Mutational study of a minibinder against RnfH

The starting design was a 69-residue, three-helix minibinder with no reliably predicted placement on its target, protein RnfH from Actinobacillus succinogenes. All structures and binding effects described here were computed, and none was measured.

Target sequence: MEQINIEIAYAYPHNHYLKSFTLDAGTTVQSAILQSGILAQYTDIDLRKNKIGIFARPVKLTDVLKNGDRIEIYRPLLADPKEIRRKRAAQQAARQKGKI

Starting binder sequence: PMSDDELVDMIATQVLGLAFFEGIEFDEEDPRDLEEFVRENMPEVREALSDEASFDELLRKAYEFLANR

The predicted pose of the binder on its target:
């Protein structure tokens, strides 16, 4: 009987959602989210829209979870990402140059 | 209520995680600088928890902080 322990996190004002689950090995990201009941609790989550990661890295809903994974459902960004990307690229290029 | 450490983790996870999706590159100093930003502005952080618009604006400010440091 193979089981894994995972967490699901969603940053929400007033009450940050962070819960642990024991699930069967082979469970996908999507299945874990559905089993958790989080979608019924937070109706603003839409798996077609919200980005989802594990330890700040993108995952697909079909990806198989590993023991110790934390599924992170992200809120949308209000800022213009093109402007932020431009500033960060210039800043990071300068930092690379200075690391010598 | 959430501890300061829990708020720092929540905000850092949200900001850095979504940055990857948006193609916003970050370096090894970004997590530490973001944590410091959140801790130094904790009264404003807690005020922003009052509603979704204020919280999303706080997240926007965190991105601007990293972009301008």

The first mutant, F26V, shrank a binder loop residue whose contacts could not be assigned. It was inferior to the starting design by the score. The valine version had no settled placement either, so the structure offered no explanation.

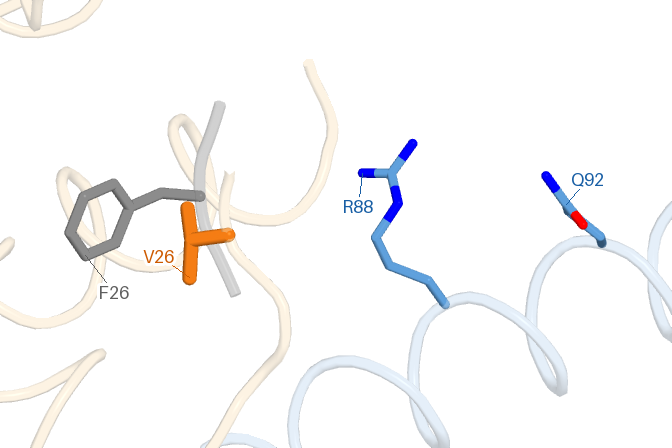
F26V is shown with target Arg88 and Gln92, with the old side chain in gray, the new one in orange and target residues in blue. These views use one predicted model apiece and draw its polar contacts as dashes; only those that persist from model to model count as bonds in the text.

G17A added a methyl group at Gly17 in binder helix 1, also without known contacts. The calculation disfavored it relative to the start. Alanine usually suits a helix better than glycine, but the binding mode remained unresolved.

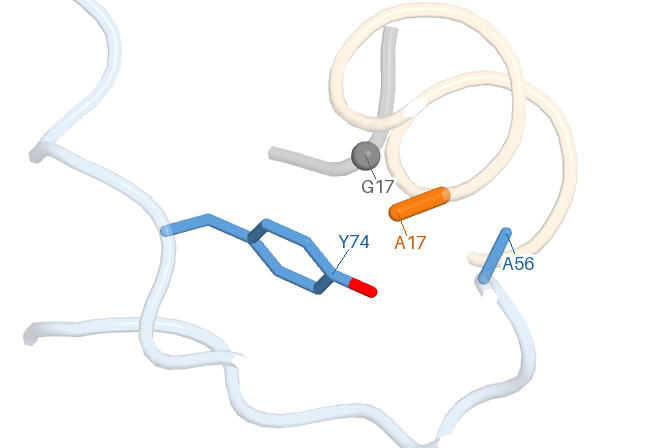
G17A is shown with target Ala56 and Tyr74.

Q14D replaced Gln14, a helix 1 residue with no defined partner, with a shorter, acidic side chain. The result was a predicted loss, and the starting design was kept. No dependable interface emerged to show why.

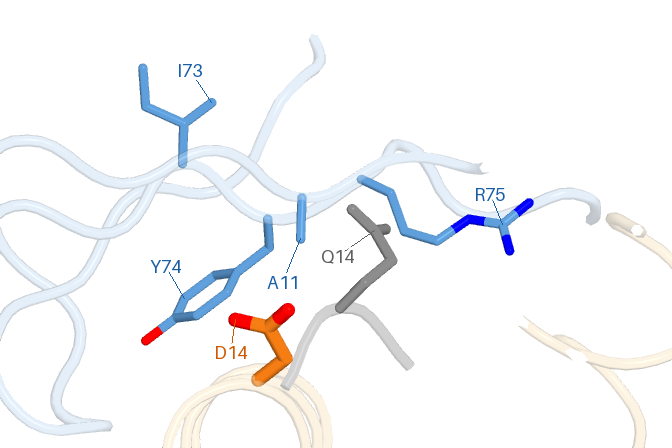
Q14D is shown with target Ala11, Ile73, Tyr74 and Arg75.

Q14N+E35R+R60N changed one residue in each helix, none with established contacts. This mutant was expected to enhance affinity and became the current lead. The binder now had a defined placement. Its Asn14 lay against target Tyr74 and Arg75 and hydrogen-bonded to the Arg75 backbone, while its Asn60 touched target Leu78 and hydrogen-bonded to the backbone of Leu78 and Ala79. Binder Arg35 made no consistent contact. The two short amides probably anchored the binder to exposed backbone in this target loop, although no mutation was tested alone.

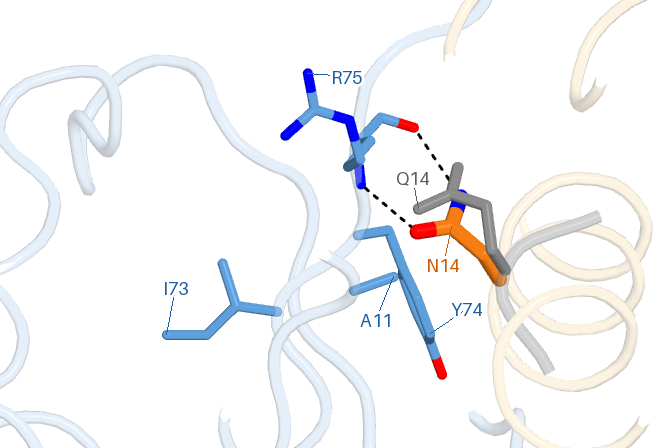
Q14N is shown with target Ala11, Ile73, Tyr74 and Arg75.

E52P altered Glu52 in helix 3, which had touched target Tyr12 and formed a salt bridge with Arg75, while lying near the like charge of target Asp44. By the score it was about level with the current lead, and it was not adopted. Proline rested against target Tyr12 and Pro13, and binder Leu49 gained contact with target His14. New packing and relief of repulsion may have offset the missing salt bridge.

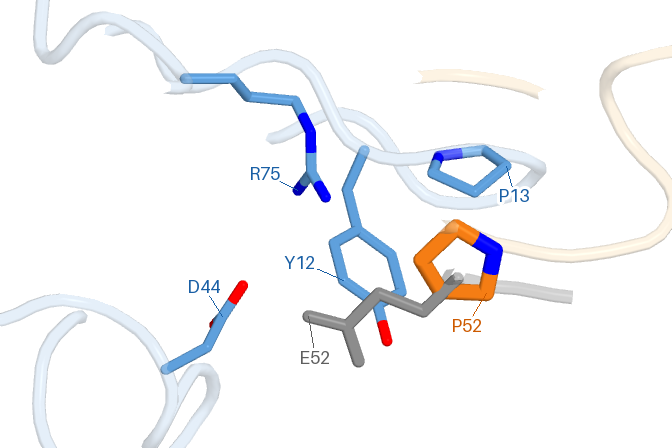
E52P is shown with target Tyr12, Pro13, Asp44 and Arg75.

E22Y+F55W+D56E came next. Binder Glu22 had grazed target Lys51 and Pro81, Phe55 had nestled among target Ala11, Tyr12, Pro13 and Arg75, and Asp56 had paired with the charge of target Arg75 and touched Leu78. The predicted loss was large, and the binder no longer held a clear position. Tryptophan may have overfilled its site, or the longer acid may have misaligned the salt bridge, but the effects could not be separated.

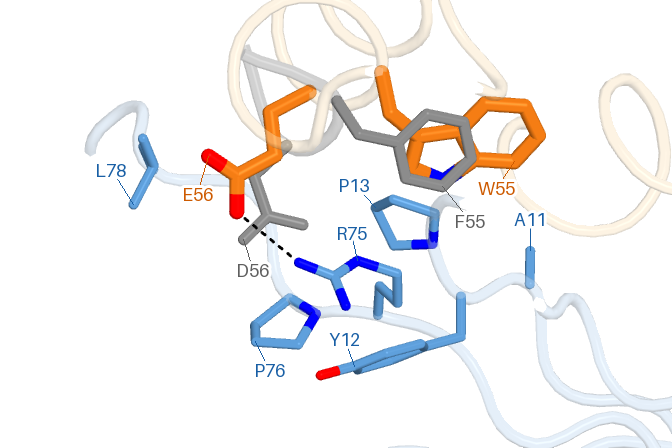
F55W and D56E are shown with target Ala11, Tyr12, Pro13, Arg75 and Leu78.

L59K put a positive charge at Leu59, a helix 3 residue that had leaned on target Arg75. It was predicted to destabilize the complex severely, and no reliable placement remained. Lysine probably exchanged nonpolar packing along the arginine for repulsion between like charges.

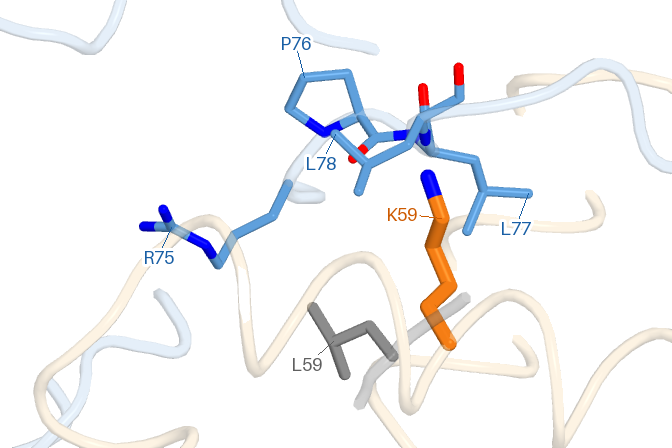
L59K, laid onto the earlier design's pose, is shown with target Arg75, Pro76, Leu77 and Leu78.

E52Y placed an aromatic ring where binder Glu52 sat beside target Tyr12, Asp44 and Arg75. It was expected to reduce affinity and was set aside. The binding mode became uncertain, possibly because tyrosine gave up the salt bridge and was too bulky to pack well in return.

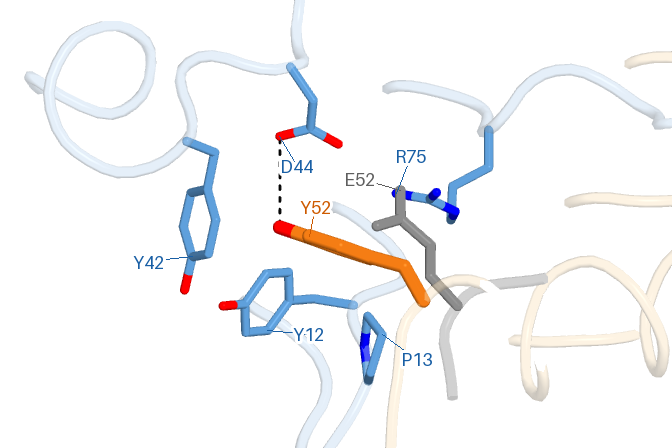
E52Y is shown with target Tyr12, Pro13, Tyr42, Asp44 and Arg75.

E52I exchanged the same glutamate, with its salt bridge to target Arg75, for a branched aliphatic residue. The calculation favored this mutant, making it the current lead. Isoleucine packed against target Tyr12 and Pro13. Elsewhere, backbone hydrogen bonds appeared between binder Glu22 and target Arg85, and from binder Glu25 and Leu66 to target Arg88. Like proline, isoleucine removed an acid from beside target Asp44, but it probably fitted the nonpolar patch better than proline or tyrosine.

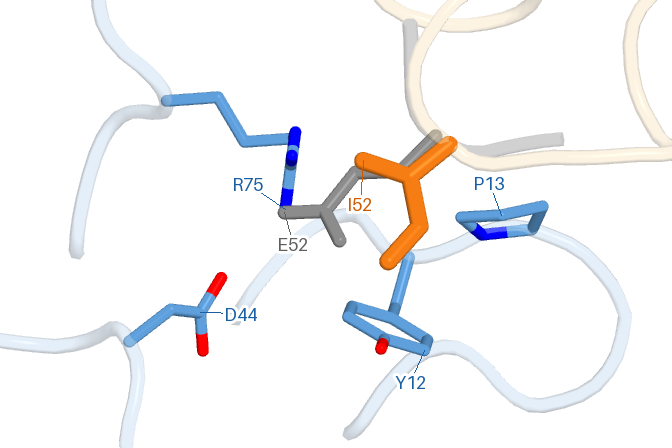
E52I is shown with target Tyr12, Pro13, Asp44 and Arg75.

L18M+E25W+F55I+E57Y spanned much of the interface. Leu18 had contacted target Lys51, Tyr74, Pro76 and Leu77, and Glu25 had a backbone hydrogen bond with target Arg88. Phe55 had filled the site at target Ala11, Tyr12, Pro13 and Arg75, and Glu57 had touched target Leu78. The mutant was far inferior by the score and could not be placed with confidence. Removal of the Phe55 ring was one plausible cause among four changes.

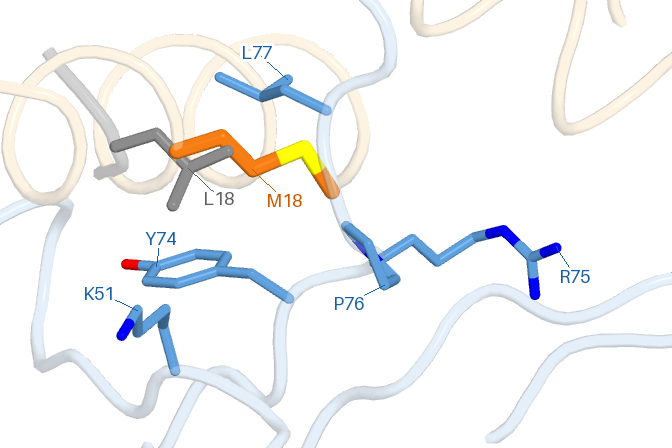
L18M is shown with target Lys51, Tyr74, Pro76 and Leu77.

I52M+F55H+D56Q reworked one face of helix 3. Binder Ile52 and Phe55 had shared target Tyr12 and Pro13, while Phe55 and Asp56 both engaged target Arg75. The calculation strongly disfavored the combination, which had no well-defined interface. A more polar ring and a neutralized acid could have weakened the packing and the salt bridge together.

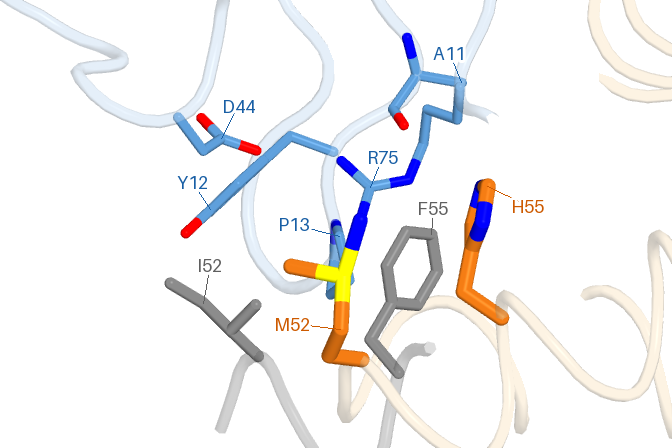
I52M and F55H are shown with target Ala11, Tyr12, Pro13, Asp44 and Arg75.

S50V changed Ser50 in helix 2, which only brushed target His14. It gave a predicted gain and was carried into the current lead. Valine made the same marginal contact, and binder Phe20 lost its packing against target Pro58, so the contacts did not explain the gain.

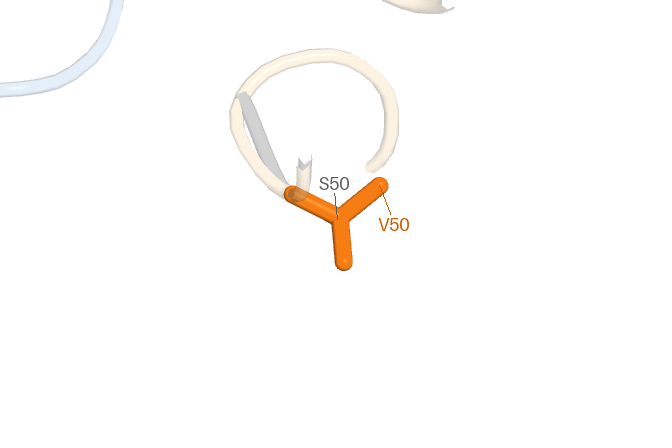
S50V is shown with the old binder laid onto the new pose and no target residue near enough to draw.

In L16V+D51L+L59F, Leu16 had skimmed target Ala56, loop residue Asp51 had skimmed target Pro13, and Leu59 had packed against target Arg75. The mutant was expected to reduce affinity sharply, and its placement was unresolved. Crowding by the new ring at binder position 59 was a reasonable suspect, given that position's sensitivity to lysine, though it was not isolated.

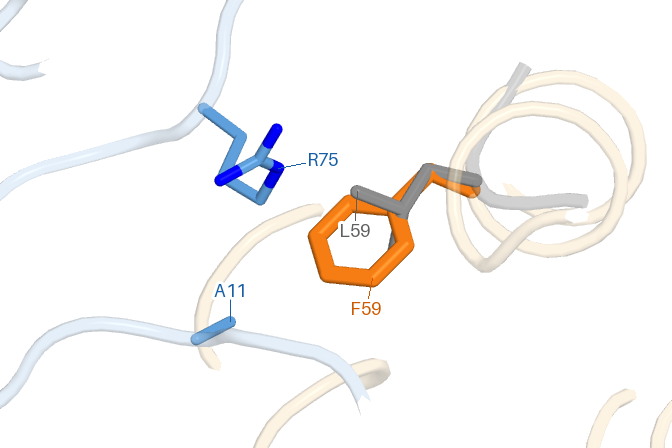
L59F, laid onto the earlier design's pose, is shown with target Ala11 and Arg75.

F21N substituted a small amide for Phe21 in helix 1, whose ring had covered target Lys51, Ile52, Pro58 and Tyr74. A large predicted loss followed, and the current lead was kept. The binder had no clear position, suggesting that in this background it depended on that broad nonpolar contact.

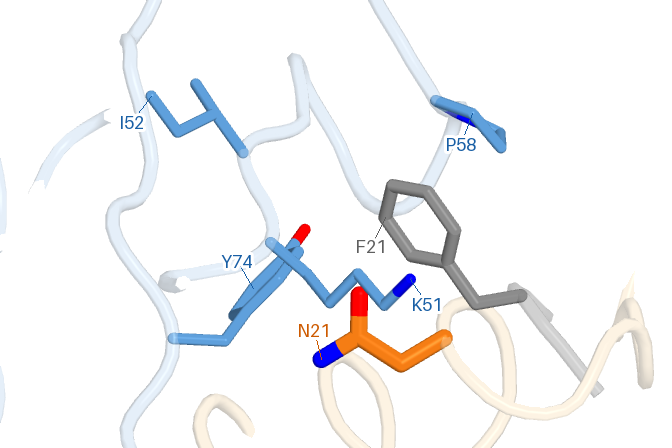
F21N, laid onto the earlier design's pose, is shown with target Lys51, Ile52, Pro58 and Tyr74.

N14F replaced binder Asn14, which had touched target Tyr74 and hydrogen-bonded to the Arg75 backbone. It was predicted to destabilize the complex greatly, and no trustworthy interface remained. Phenylalanine is bulkier and cannot make that bond. Together with the glutamine and aspartate results, this suggested a site suited to a short, neutral amide.

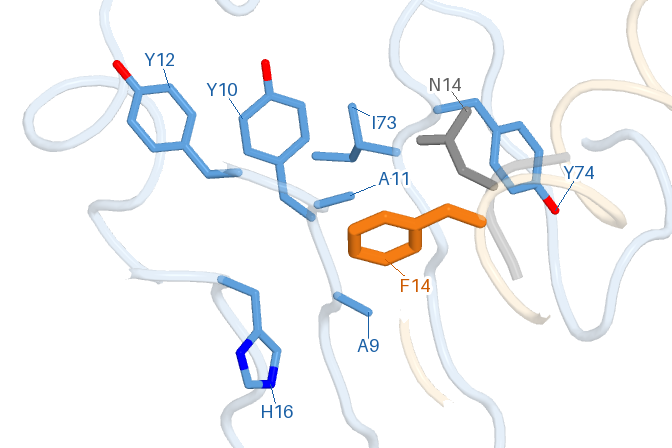
N14F, laid onto the earlier design's pose, is shown with target Ala11, His16, Ile73 and Tyr74.

L18F+A53K+E64R+A67L combined a change at Leu18, which lay against target Lys51, Tyr74, Pro76 and Leu77, with three at helix 3 positions lacking persistent contacts. It was superior by the score, and all four mutations entered the current lead. Phe18 kept the same partners, Leu67 reached target Glu83 and Lys87, Arg64 grazed target Leu78 and Glu83, and Lys53 found no steady partner. Binder Val15 now met target Leu77 and binder Phe20 met target Arg57 and Pro58, while binder Asp56 and Glu57 released target Leu78. Fuller packing by Phe18 or Leu67 may have helped, but neither could be credited alone.

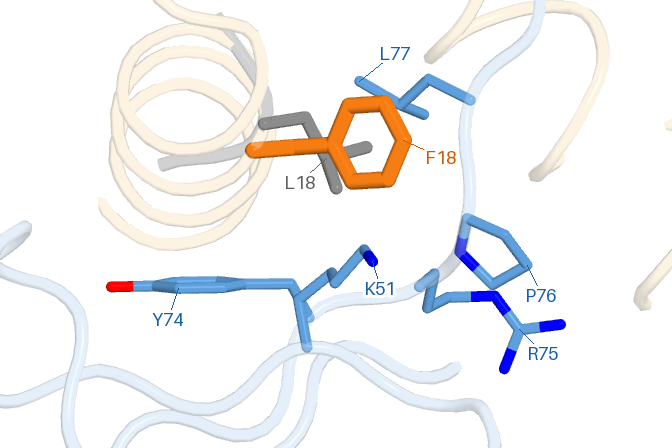
L18F is shown with target Lys51, Tyr74, Pro76 and Leu77, with the old binder laid onto the new pose.

F20I+F21N changed two neighboring rings in helix 1. Phe20 had rested on target Arg57 and Pro58, and Phe21 on target Lys51, Ile52, Pro58 and Tyr74. The pair was predicted to stabilize the complex and was adopted. Ile20 contacted target Ala56 and Pro58, and Asn21 retained target Lys51 and Pro58. Binder Glu22 gained a salt bridge with target Lys51, and binder Asn60 added packing against target Leu77. Target Lys87 lost its contact with binder Leu67, but also its like-charge proximity to binder Arg69. Smaller side chains may have let helix 1 settle differently. Since F21N alone had been strongly disfavored, its effect apparently depended on Ile20, the four intervening mutations, or both.

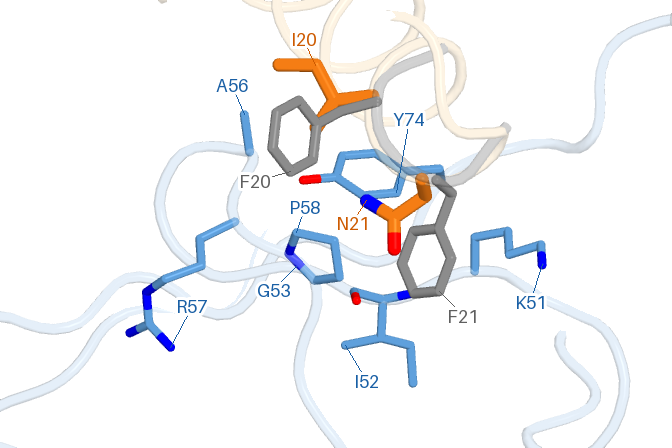
F20I and F21N are shown with target Lys51, Ile52, Ala56, Arg57, Pro58 and Tyr74.

This mutant was the best design overall, far superior to the start by the score and with a confidently predicted interface. It carried Q14N+L18F+F20I+F21N+E35R+S50V+E52I+A53K+R60N+E64R+A67L.

Final binder sequence: PMSDDELVDMIATNVLGFAINEGIEFDEEDPRDLREFVRENMPEVREALVDIKSFDELLNKAYRFLLNR

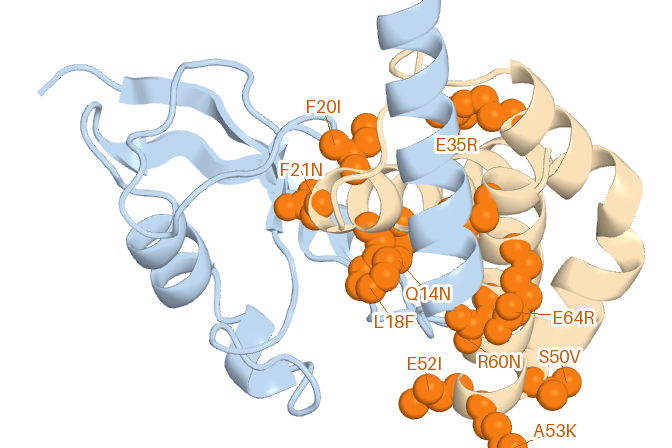
The whole final complex is shown with the target in pale blue, the binder in pale orange and side chains that differ from the start as orange spheres.

The predictions favored a binder that gripped the RnfH loop from Tyr74 to Ala79 with helices 1 and 3. Short amides at binder positions 14 and 60 hydrogen-bonded to that loop's backbone, while binder Phe18 and Tyr63 supplied aromatic packing around target Leu77. Target Arg75 was central, meeting an acid at binder position 56 and nonpolar surface from binder Phe55 and Leu59. The adjoining target patch at Tyr12 and Pro13 suited that same phenylalanine and a compact aliphatic residue at binder position 52. Near target Lys51 and Pro58, the preferred binder set was Ile20, Asn21 and the salt-bridging Glu22.

The calculations argued against aspartate or phenylalanine at binder position 14, lysine at 59 and tyrosine at 52. Every combination that altered Phe55, Asp56 or Leu59 was strongly disfavored, although the blame within each remained uncertain. Removing the ring at position 21 was favored only alongside other changes, so that position was best judged together with its neighbors.